Client: The target is a four helix bundle protein from the Bacteroidota/Chlorobiota group.

Target sequence: MSKNFKDLEIWKRGRLLRNEISKLTKTFPSEEKYKLVDQMIRASRSVTANIAEGYGRYHYQENIQFCRHSRGSLTELQDHLTVALDEEYISAEVENEFDNKIEECIRMLNGYIRFLTNSKQSN

Starting minibinder: MKTKKEVLKEALENDKNGAVEVGKYKVQILVIESGGKKAAGLFLDSSALEEDREEIERLAKEVSSYPVELILMR

Computed backbone of the complex, before any changes:
């Protein structure tokens, strides 16, 4: 029996968010393709990639560091969404919807980080 | 139908990450190992009732051969 980062609930939620960001950014003006769209896609992919990479590490502290980077990518996405709102690419309702999804991911990631931190200290 | 205790025992003995249903709650279980020592986290939504959290944690600690911690997703 093997353990896999794909079984992690936080990774599954991050994957859904990543896909929804991809769909959202397809509605943005083509002039943003290599600007805001590129930044949002990179940040959203970093969320799941960092969770996966941390999971593959042997030491708790390395895993925690990658999880913290993932959390940073989530807050970066929140900032990008405010830019999309300010440029009127998305409505306030859509911005709030995505903000709530990101906050859920942050809460789950905070729980995961706390567990890893507690487990490191018990060793 | 398995009891809460049987569900938790099976999940912790199988050493697998995943979600299981314990009573009315979806519980994400994460088993990790470093330096030959195992530990498990049980992740619950913060909306779970305090008495149910305490029961789940108590049962998990009762059946587990290694440290178990309940983590609220706040």
């Amino acid at each position: 029996m093997s353990k896999n980062f794909k079984d992690l609930e936080i990774w599954k939620r991050g994957r859904l968010l990543r896909n929804e960001i991809s769909k959202l950014t397809k509605t943005f003006p083509s002039e943003e393709k290599y600007k805001l769209v590129d930044q949002m896609i990179r940040a959203s992919r970093s969320v799941t990639a960092n969770i996966a990479e941390g999971y593959g590490r042997y030491h708790y502290q390395e895993n925690i560091q990658f999880c913290r980077h993932s959390r940073g990518s989530l807050t970066e996405l929140q900032d990008h969404l405010t830019v999309a709102l300010d440029e009127e690419y998305i409505s306030a309702e859509v911005e709030n919807e995505f903000d709530n999804k990101i906050e859920e991911c942050i809460r789950m990631l905070n729980g995961y980080i706390r567990f890893l931190t507690n487990s490191k200290q018990s060793n | 139908m398995k009891t809460k205790k049987e569900v938790l025992k099976e999940a912790l003995e199988n050493d697998k990450n995943g979600a299981v249903e314990v009573g009315k709650y979806k519980v994400q279980i994460l088993v990790i190992e470093s330096g030959g020592k195992k530990a498990a986290g049980l992740f619950l939504d913060s909306s779970a009732l305090e008495e149910d959290r305490e029961e789940i944690e108590r049962l998990a600690k009762e059946v587990s051969s290694y440290p178990v911690e309940l983590i609220l997703m706040r």

Consultant: All structures and binding effects here are predictions from modelled interfaces, not measurements.

Client: The binder's Ile32 rests against target Tyr60 and Phe115. Is the Ile32Lys variant a stronger binder?

Consultant: No, it's predicted to bind about as well, so the parent sequence stays. Lysine keeps both contacts and reaches target Leu116, while binder Ser34 gains a hydrogen bond to target Asn123. Lysine's hydrocarbon stem probably stands in for isoleucine.

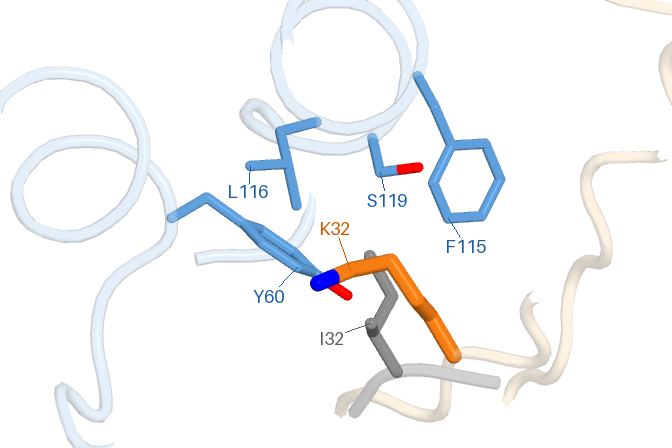
Ile32Lys near target Tyr60, Phe115 and Leu116, with the old side chain gray, the new one orange and target residues blue. In every panel, a dashed line is a polar contact in that particular model; some don't hold up in repeat predictions, and the text doesn't count them.

Client: Binder Arg74 only grazes target Arg107. Assess whether Arg74Thr damages binding.

Consultant: It doesn't; predicted binding is stable. Threonine brushes target Arg107 and Arg114, suggesting this terminal side chain contributes little. The substitution isn't kept.

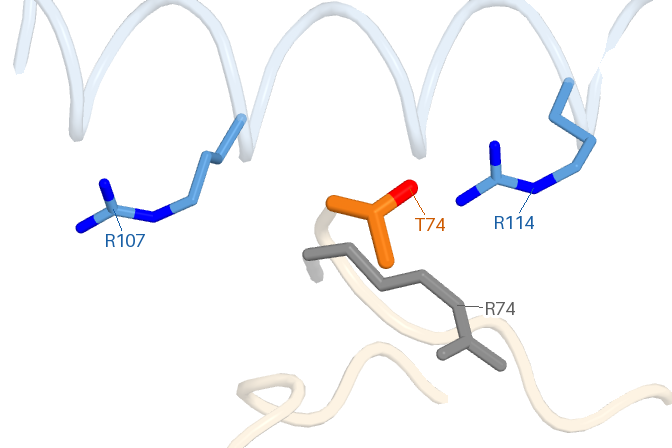
Arg74Thr beside target Arg107 and Arg114.

Client: Asp15, in a binder loop, forms a salt bridge with target Lys3. Would Asp15Asn bind any differently from the parent sequence?

Consultant: No, essentially no differently in the model. Neutral asparagine hardly reaches Lys3, so the bridge appears dispensable. Asp15 stays.

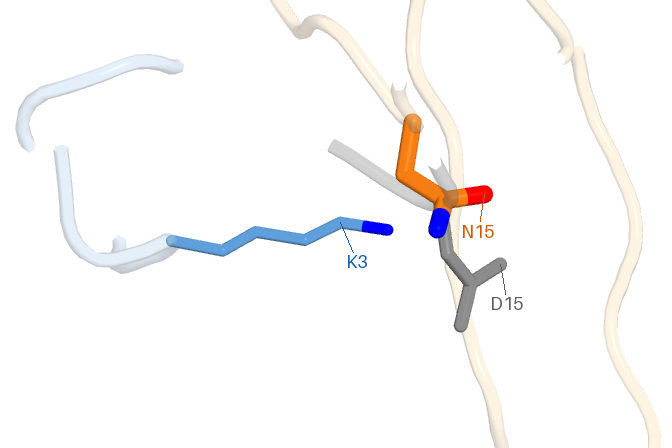
Asp15Asn beside target Lys3.

Client: Binder loop residue Gly35 has no steady contact, and strand residue Met73 lies against target Met108. Is the variant with Gly35Gln and Met73Leu a stronger binder?

Consultant: Yes, it's predicted to be stronger, and becomes the parent sequence. Gln35 lies against target Tyr58 and His59, makes a backbone-to-backbone hydrogen bond with Tyr58, and bonds to Tyr60's backbone. Leu73 still meets Met108. Binder Ser34 also bonds to target Tyr58's backbone, and binder Ala39 meets target Phe115. The newly engaged loop is a plausible cause, but neither substitution is tested alone.

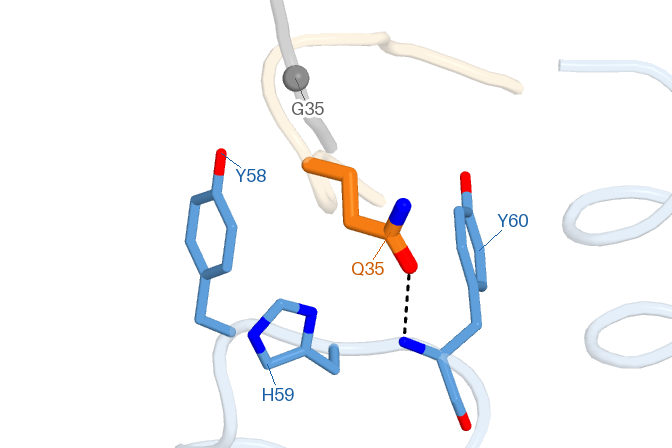
Gly35Gln with target Tyr58, His59 and Tyr60.

Client: Ile71, on the binder's fourth strand, touches target Gly111 and Phe115. Does Ile71Leu damage binding?

Consultant: It does; predicted binding suffers, so Ile71 stays. Leucine keeps Phe115 but trades Gly111 for target Arg114, and binder Asn17 loses target Lys3. Isoleucine branches nearer the backbone and may better fill the space that glycine leaves on the target helix.

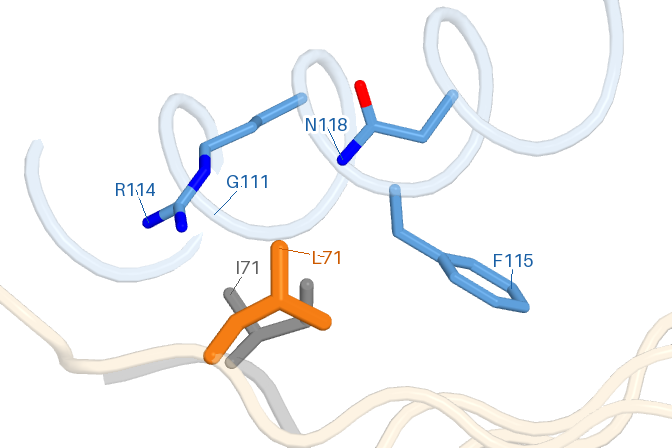
Ile71Leu with target Gly111, Arg114 and Phe115.

Client: Binder Gly36 just brushes target Tyr58. Would Gly36Asn change binding?

Consultant: No, essentially no change is predicted, and it isn't adopted. Asparagine makes the same faint contact, so this loop position seems peripheral.

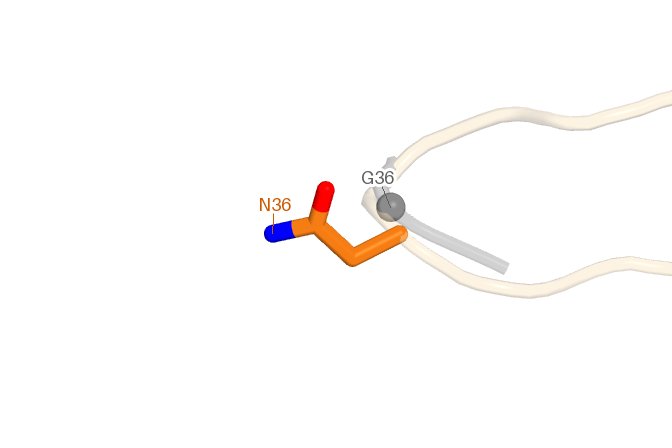
Gly36Asn, with no target residue near enough to draw.

Client: On the binder's strands, Gly18 lightly touches target Asp7 and Glu9, and Ala40 grazes target Phe115. Is the variant with Gly18Val and Ala40Phe stronger?

Consultant: No, it's predicted to be a far weaker binder and is dropped. No reliable bound arrangement emerges, leaving no contacts to interpret. Added bulk might disturb the fold or the fit, and either substitution could be responsible.

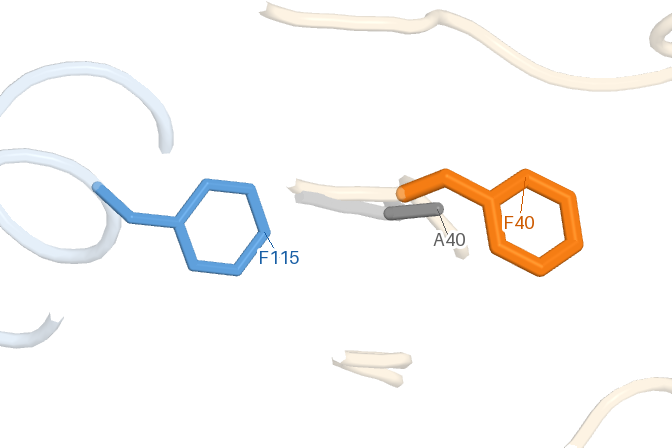
Ala40Phe near target Phe115.

Client: Binder Gln35 engages target Tyr58, His59 and Tyr60, while Ala40 skims target Phe115. Assess whether Gln35Thr with Ala40Val damages binding.

Consultant: It doesn't; computed binding holds steady, and the parent sequence stands. Thr35 retains only packing against Tyr58, Val40 still skims Phe115, and binder Asn17 loses target Lys3. The contacts don't explain why these losses cost so little, but Gln35's hydrogen bonds appear not to be essential.

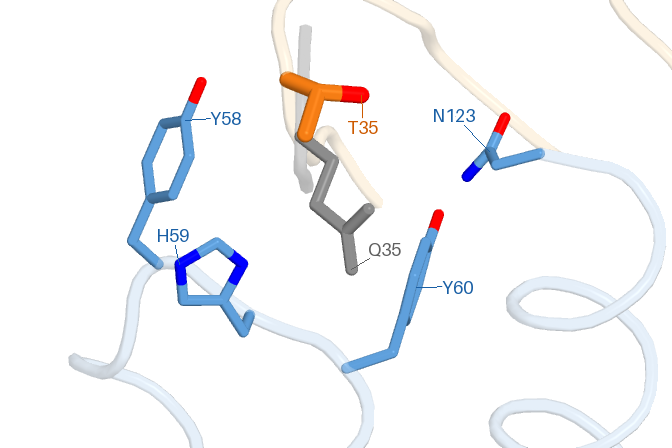
Gln35Thr with target Tyr58, His59, Tyr60 and Asn123.

Client: Glu69, on the binder's fourth strand, touches and hydrogen-bonds to target Asn118. Would Glu69Gln bind any differently?

Consultant: Yes, more strongly by prediction, and it's carried forward. Gln69 keeps those contacts, rests against target Phe115, and adds hydrogen bonds to that residue's backbone and to target Ser119. An amide can donate hydrogen bonds as well as accept them, which likely suits this helix end better than a carboxylate does.

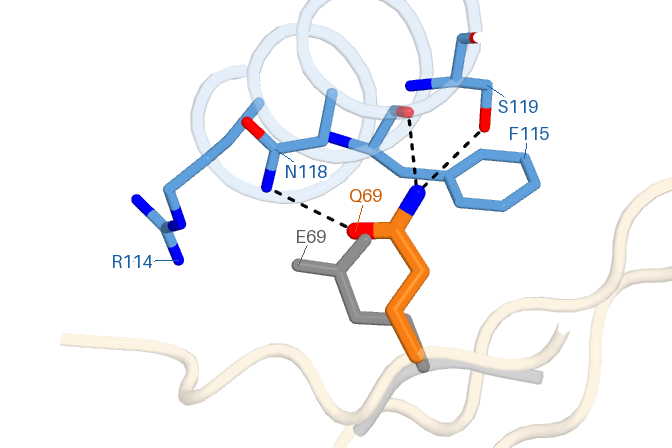
Glu69Gln with target Phe115, Asn118 and Ser119.

Client: Binder Ser34 contacts target Tyr58 and Tyr60, and binder Phe43 covers target Gly111, Tyr112 and Phe115. Gln69 has the bonds just described, and binder Leu72's backbone bonds to target Arg114. Do Ser34Glu, Phe43Ile, Gln69Glu and Leu72Ile together make a stronger binder?

Consultant: No, a far weaker one in the model, so none is kept. Ile43 loses Phe115 and scarcely reaches the other two, while Glu69 keeps only Asn118. Glu34 bonds to target His59 and Tyr60's backbone as binder Gln35 loses both, and Ile72 keeps its backbone bond. Undoing the favorable amide and removing the aromatic ring probably both hurt, though their shares can't be separated.

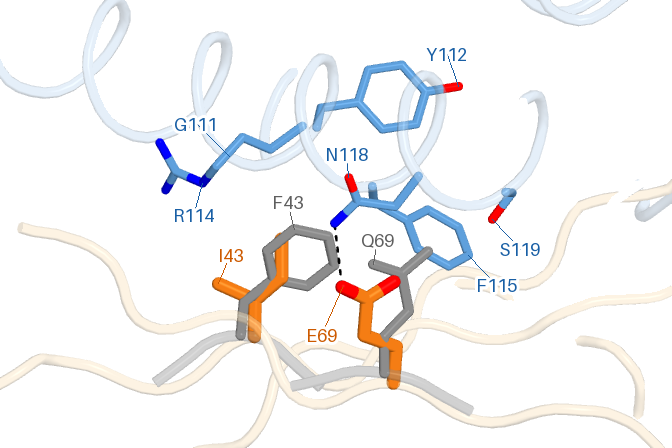
Gln69Glu and Phe43Ile with target Gly111, Tyr112, Phe115, Asn118 and Ser119.

Client: Binder Ser34, on the second strand, bonds to target Tyr58's backbone and touches Tyr60. Does Ser34Met damage binding?

Consultant: It doesn't; predicted binding improves, and Met34 joins the parent sequence. It lies against Tyr60 without serine's hydrogen bond, while binder Gln35 loses its His59 contact and its bond to Tyr60. A longer nonpolar chain may cover the aromatic ring better, though the contacts alone don't show why.

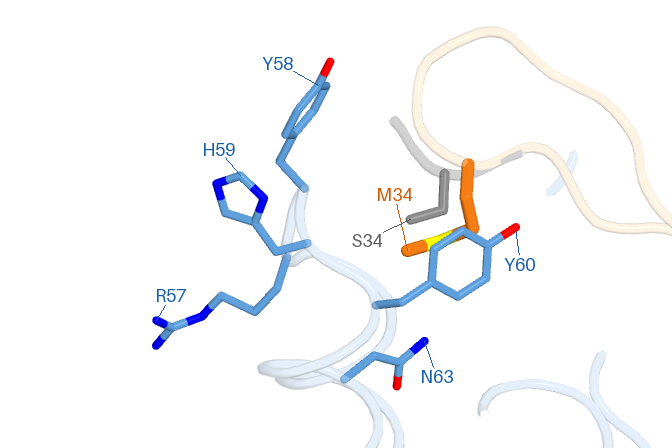
Ser34Met with target Tyr58, His59, Tyr60 and Asn63.

Client: Binder Leu30 sits against target Leu8, Tyr112 and Phe115, and Met34 against target Tyr60. Binder Leu72 bonds to target Arg114, and Arg74 grazes target Arg107 and Arg114. Would combining Leu30Asp, Met34Gln, Leu72Phe and Arg74Pro alter binding?

Consultant: Yes, the variant is expected to bind far more weakly and is discarded. Asp30 keeps only Leu8, Phe72 loses the backbone bond, and binder Phe43 loses target Gly111 and Phe115. Yet Gln34 gains hydrogen bonds to target Asn63 and the backbones of Gly54 and Arg57, and Pro74's backbone bonds to Arg107. A charge in the hydrophobic patch is a likely culprit, but it isn't isolated here.

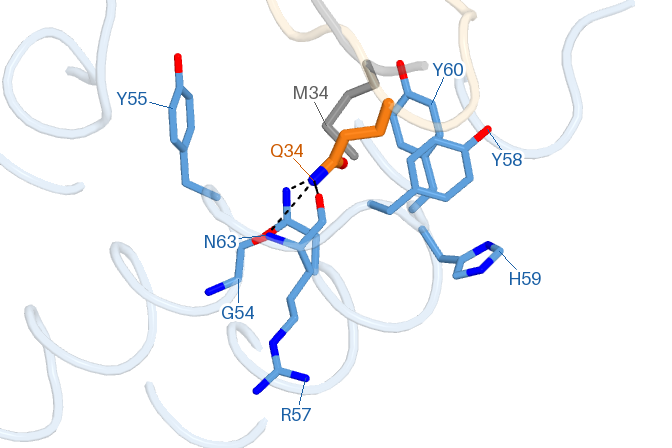
Met34Gln with target Gly54, Arg57, Tyr60 and Asn63.

Client: In the parent sequence, Asn17 touches target Asp7, Ala19 has no steady contact, Gln28 touches target Glu9, and Ile32 touches target Phe115. Is the variant with Asn17Ile, Ala19Val, Gln28Glu and Ile32Lys stronger?

Consultant: Yes, it's predicted to be stronger, and all four are kept. Ile17 spans target Lys3, Asp7 and Leu8. Val19 and Glu28 both meet Glu9, with Glu28 bonding to its backbone. Lys32 turns to target Tyr55, touching it and bonding to its backbone. Binder Met34 adds target Asn63, and Gln35 regains its lost contacts. Ile32Lys alone makes little difference in the starting design, so the gain may come from fuller coverage of the target's N-terminal stretch, or from the combination.

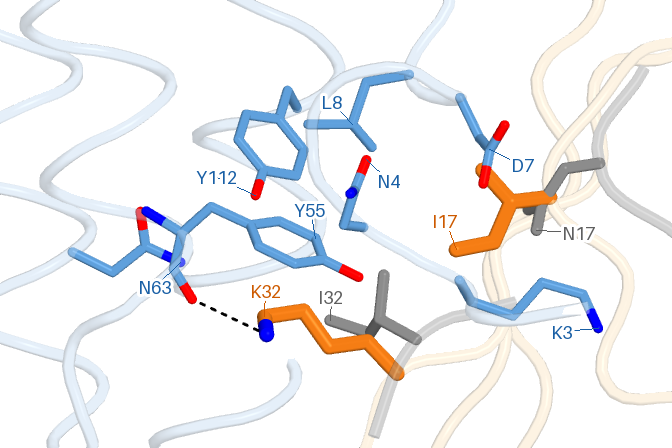
Asn17Ile and Ile32Lys with target Lys3, Asp7, Leu8 and Tyr55.

Client: Leu30, on the binder's second strand, contacts target Leu8, Tyr112 and Phe115. Assess whether Leu30Ile damages binding.

Consultant: It doesn't; modelled binding improves, and Ile30 is adopted. It keeps Leu8 and Tyr112, but both it and binder Ala39 lose Phe115, so the contacts don't explain the gain. Isoleucine's preference for strands may help.

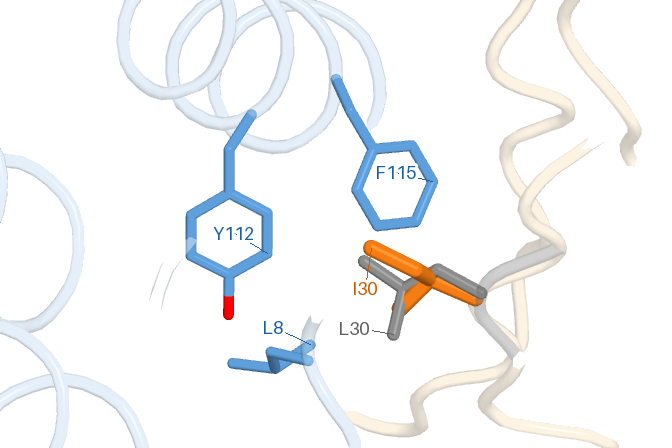
Leu30Ile with target Leu8, Tyr112 and Phe115.

Client: Gly41, on the binder's third strand, only skims target Phe115. Would Gly41Tyr bind any differently?

Consultant: Yes, far more weakly by prediction, so Gly41 stays. The variant has no dependable bound structure. Glycine probably leaves room for Phe115 that a tyrosine ring would take away.

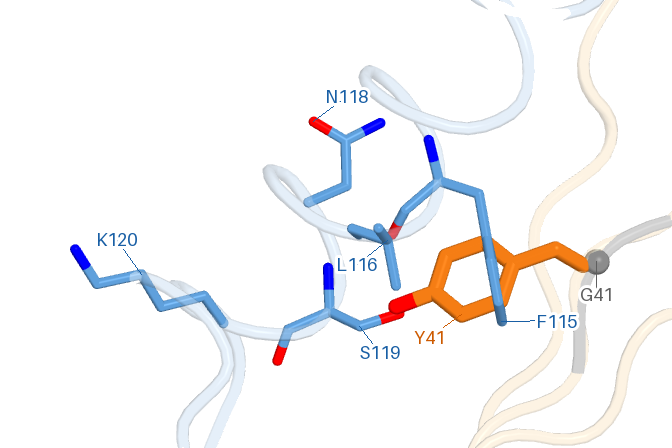
Gly41Tyr laid onto the earlier design's pose, near target Phe115, Leu116 and Ser119.

Client: Binder Lys37, on the same strand, hydrogen-bonds to target Asn123. Is the Lys37Arg variant a stronger binder?

Consultant: No, it's predicted to bind about as well, and isn't kept. Arginine bonds instead to the backbones of target Lys120 and Ser122, apparently an even trade at the target's tail.

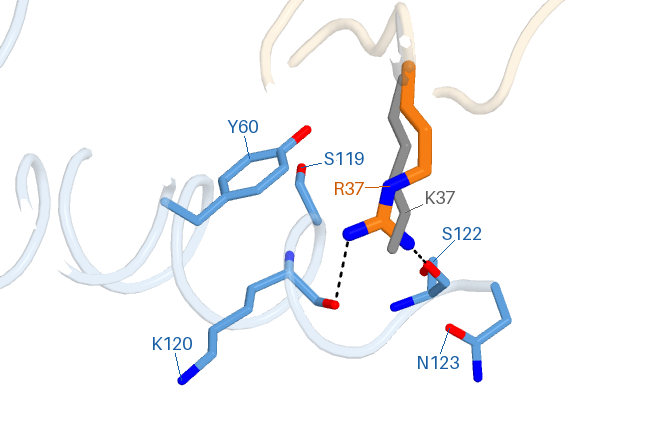
Lys37Arg with target Lys120, Ser122 and Asn123.

Client: Which design is best overall?

Consultant: The one carrying Asn17Ile, Ala19Val, Gln28Glu, Leu30Ile, Ile32Lys, Ser34Met, Gly35Gln, Glu69Gln and Met73Leu. It's predicted to bind far better than the start, with a confidently modelled interface.

Final sequence: MKTKKEVLKEALENDKIGVVEVGKYKVEIIVKEMQGKKAAGLFLDSSALEEDREEIERLAKEVSSYPVQLILLR

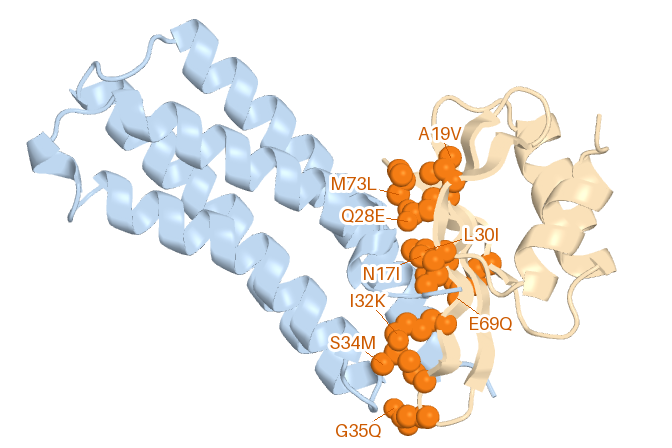
The final complex, with the target pale blue, the binder pale orange and side chains that differ from the start as orange spheres.

Client: What does this target want from a binder?

Consultant: The predictions favor a nonpolar sheet face over target Leu8, Met108, Gly111, Tyr112 and Phe115. On the binder, that means isoleucine rather than leucine at 30 and 71, alongside Phe43 and Leu73. Around that center, they favor methionine at 34 against target Tyr60, and glutamine at 69 bonding to target Phe115, Asn118 and Ser119.

Binder Ile17, Val19 and Glu28 cover the target's N-terminal stretch, while Lys32 and Gln35 reach target Tyr55 and the following loop. These, like Leu73, are favored only in combinations.

The predictions argue against bulk at binder position 41. Less certainly, because the substitutions come in groups, they argue against enlarging 18 and 40 together, placing a charge at 30, or removing the ring at 43. Extra hydrogen bonds at the rim don't appear to make up for lost packing at the center.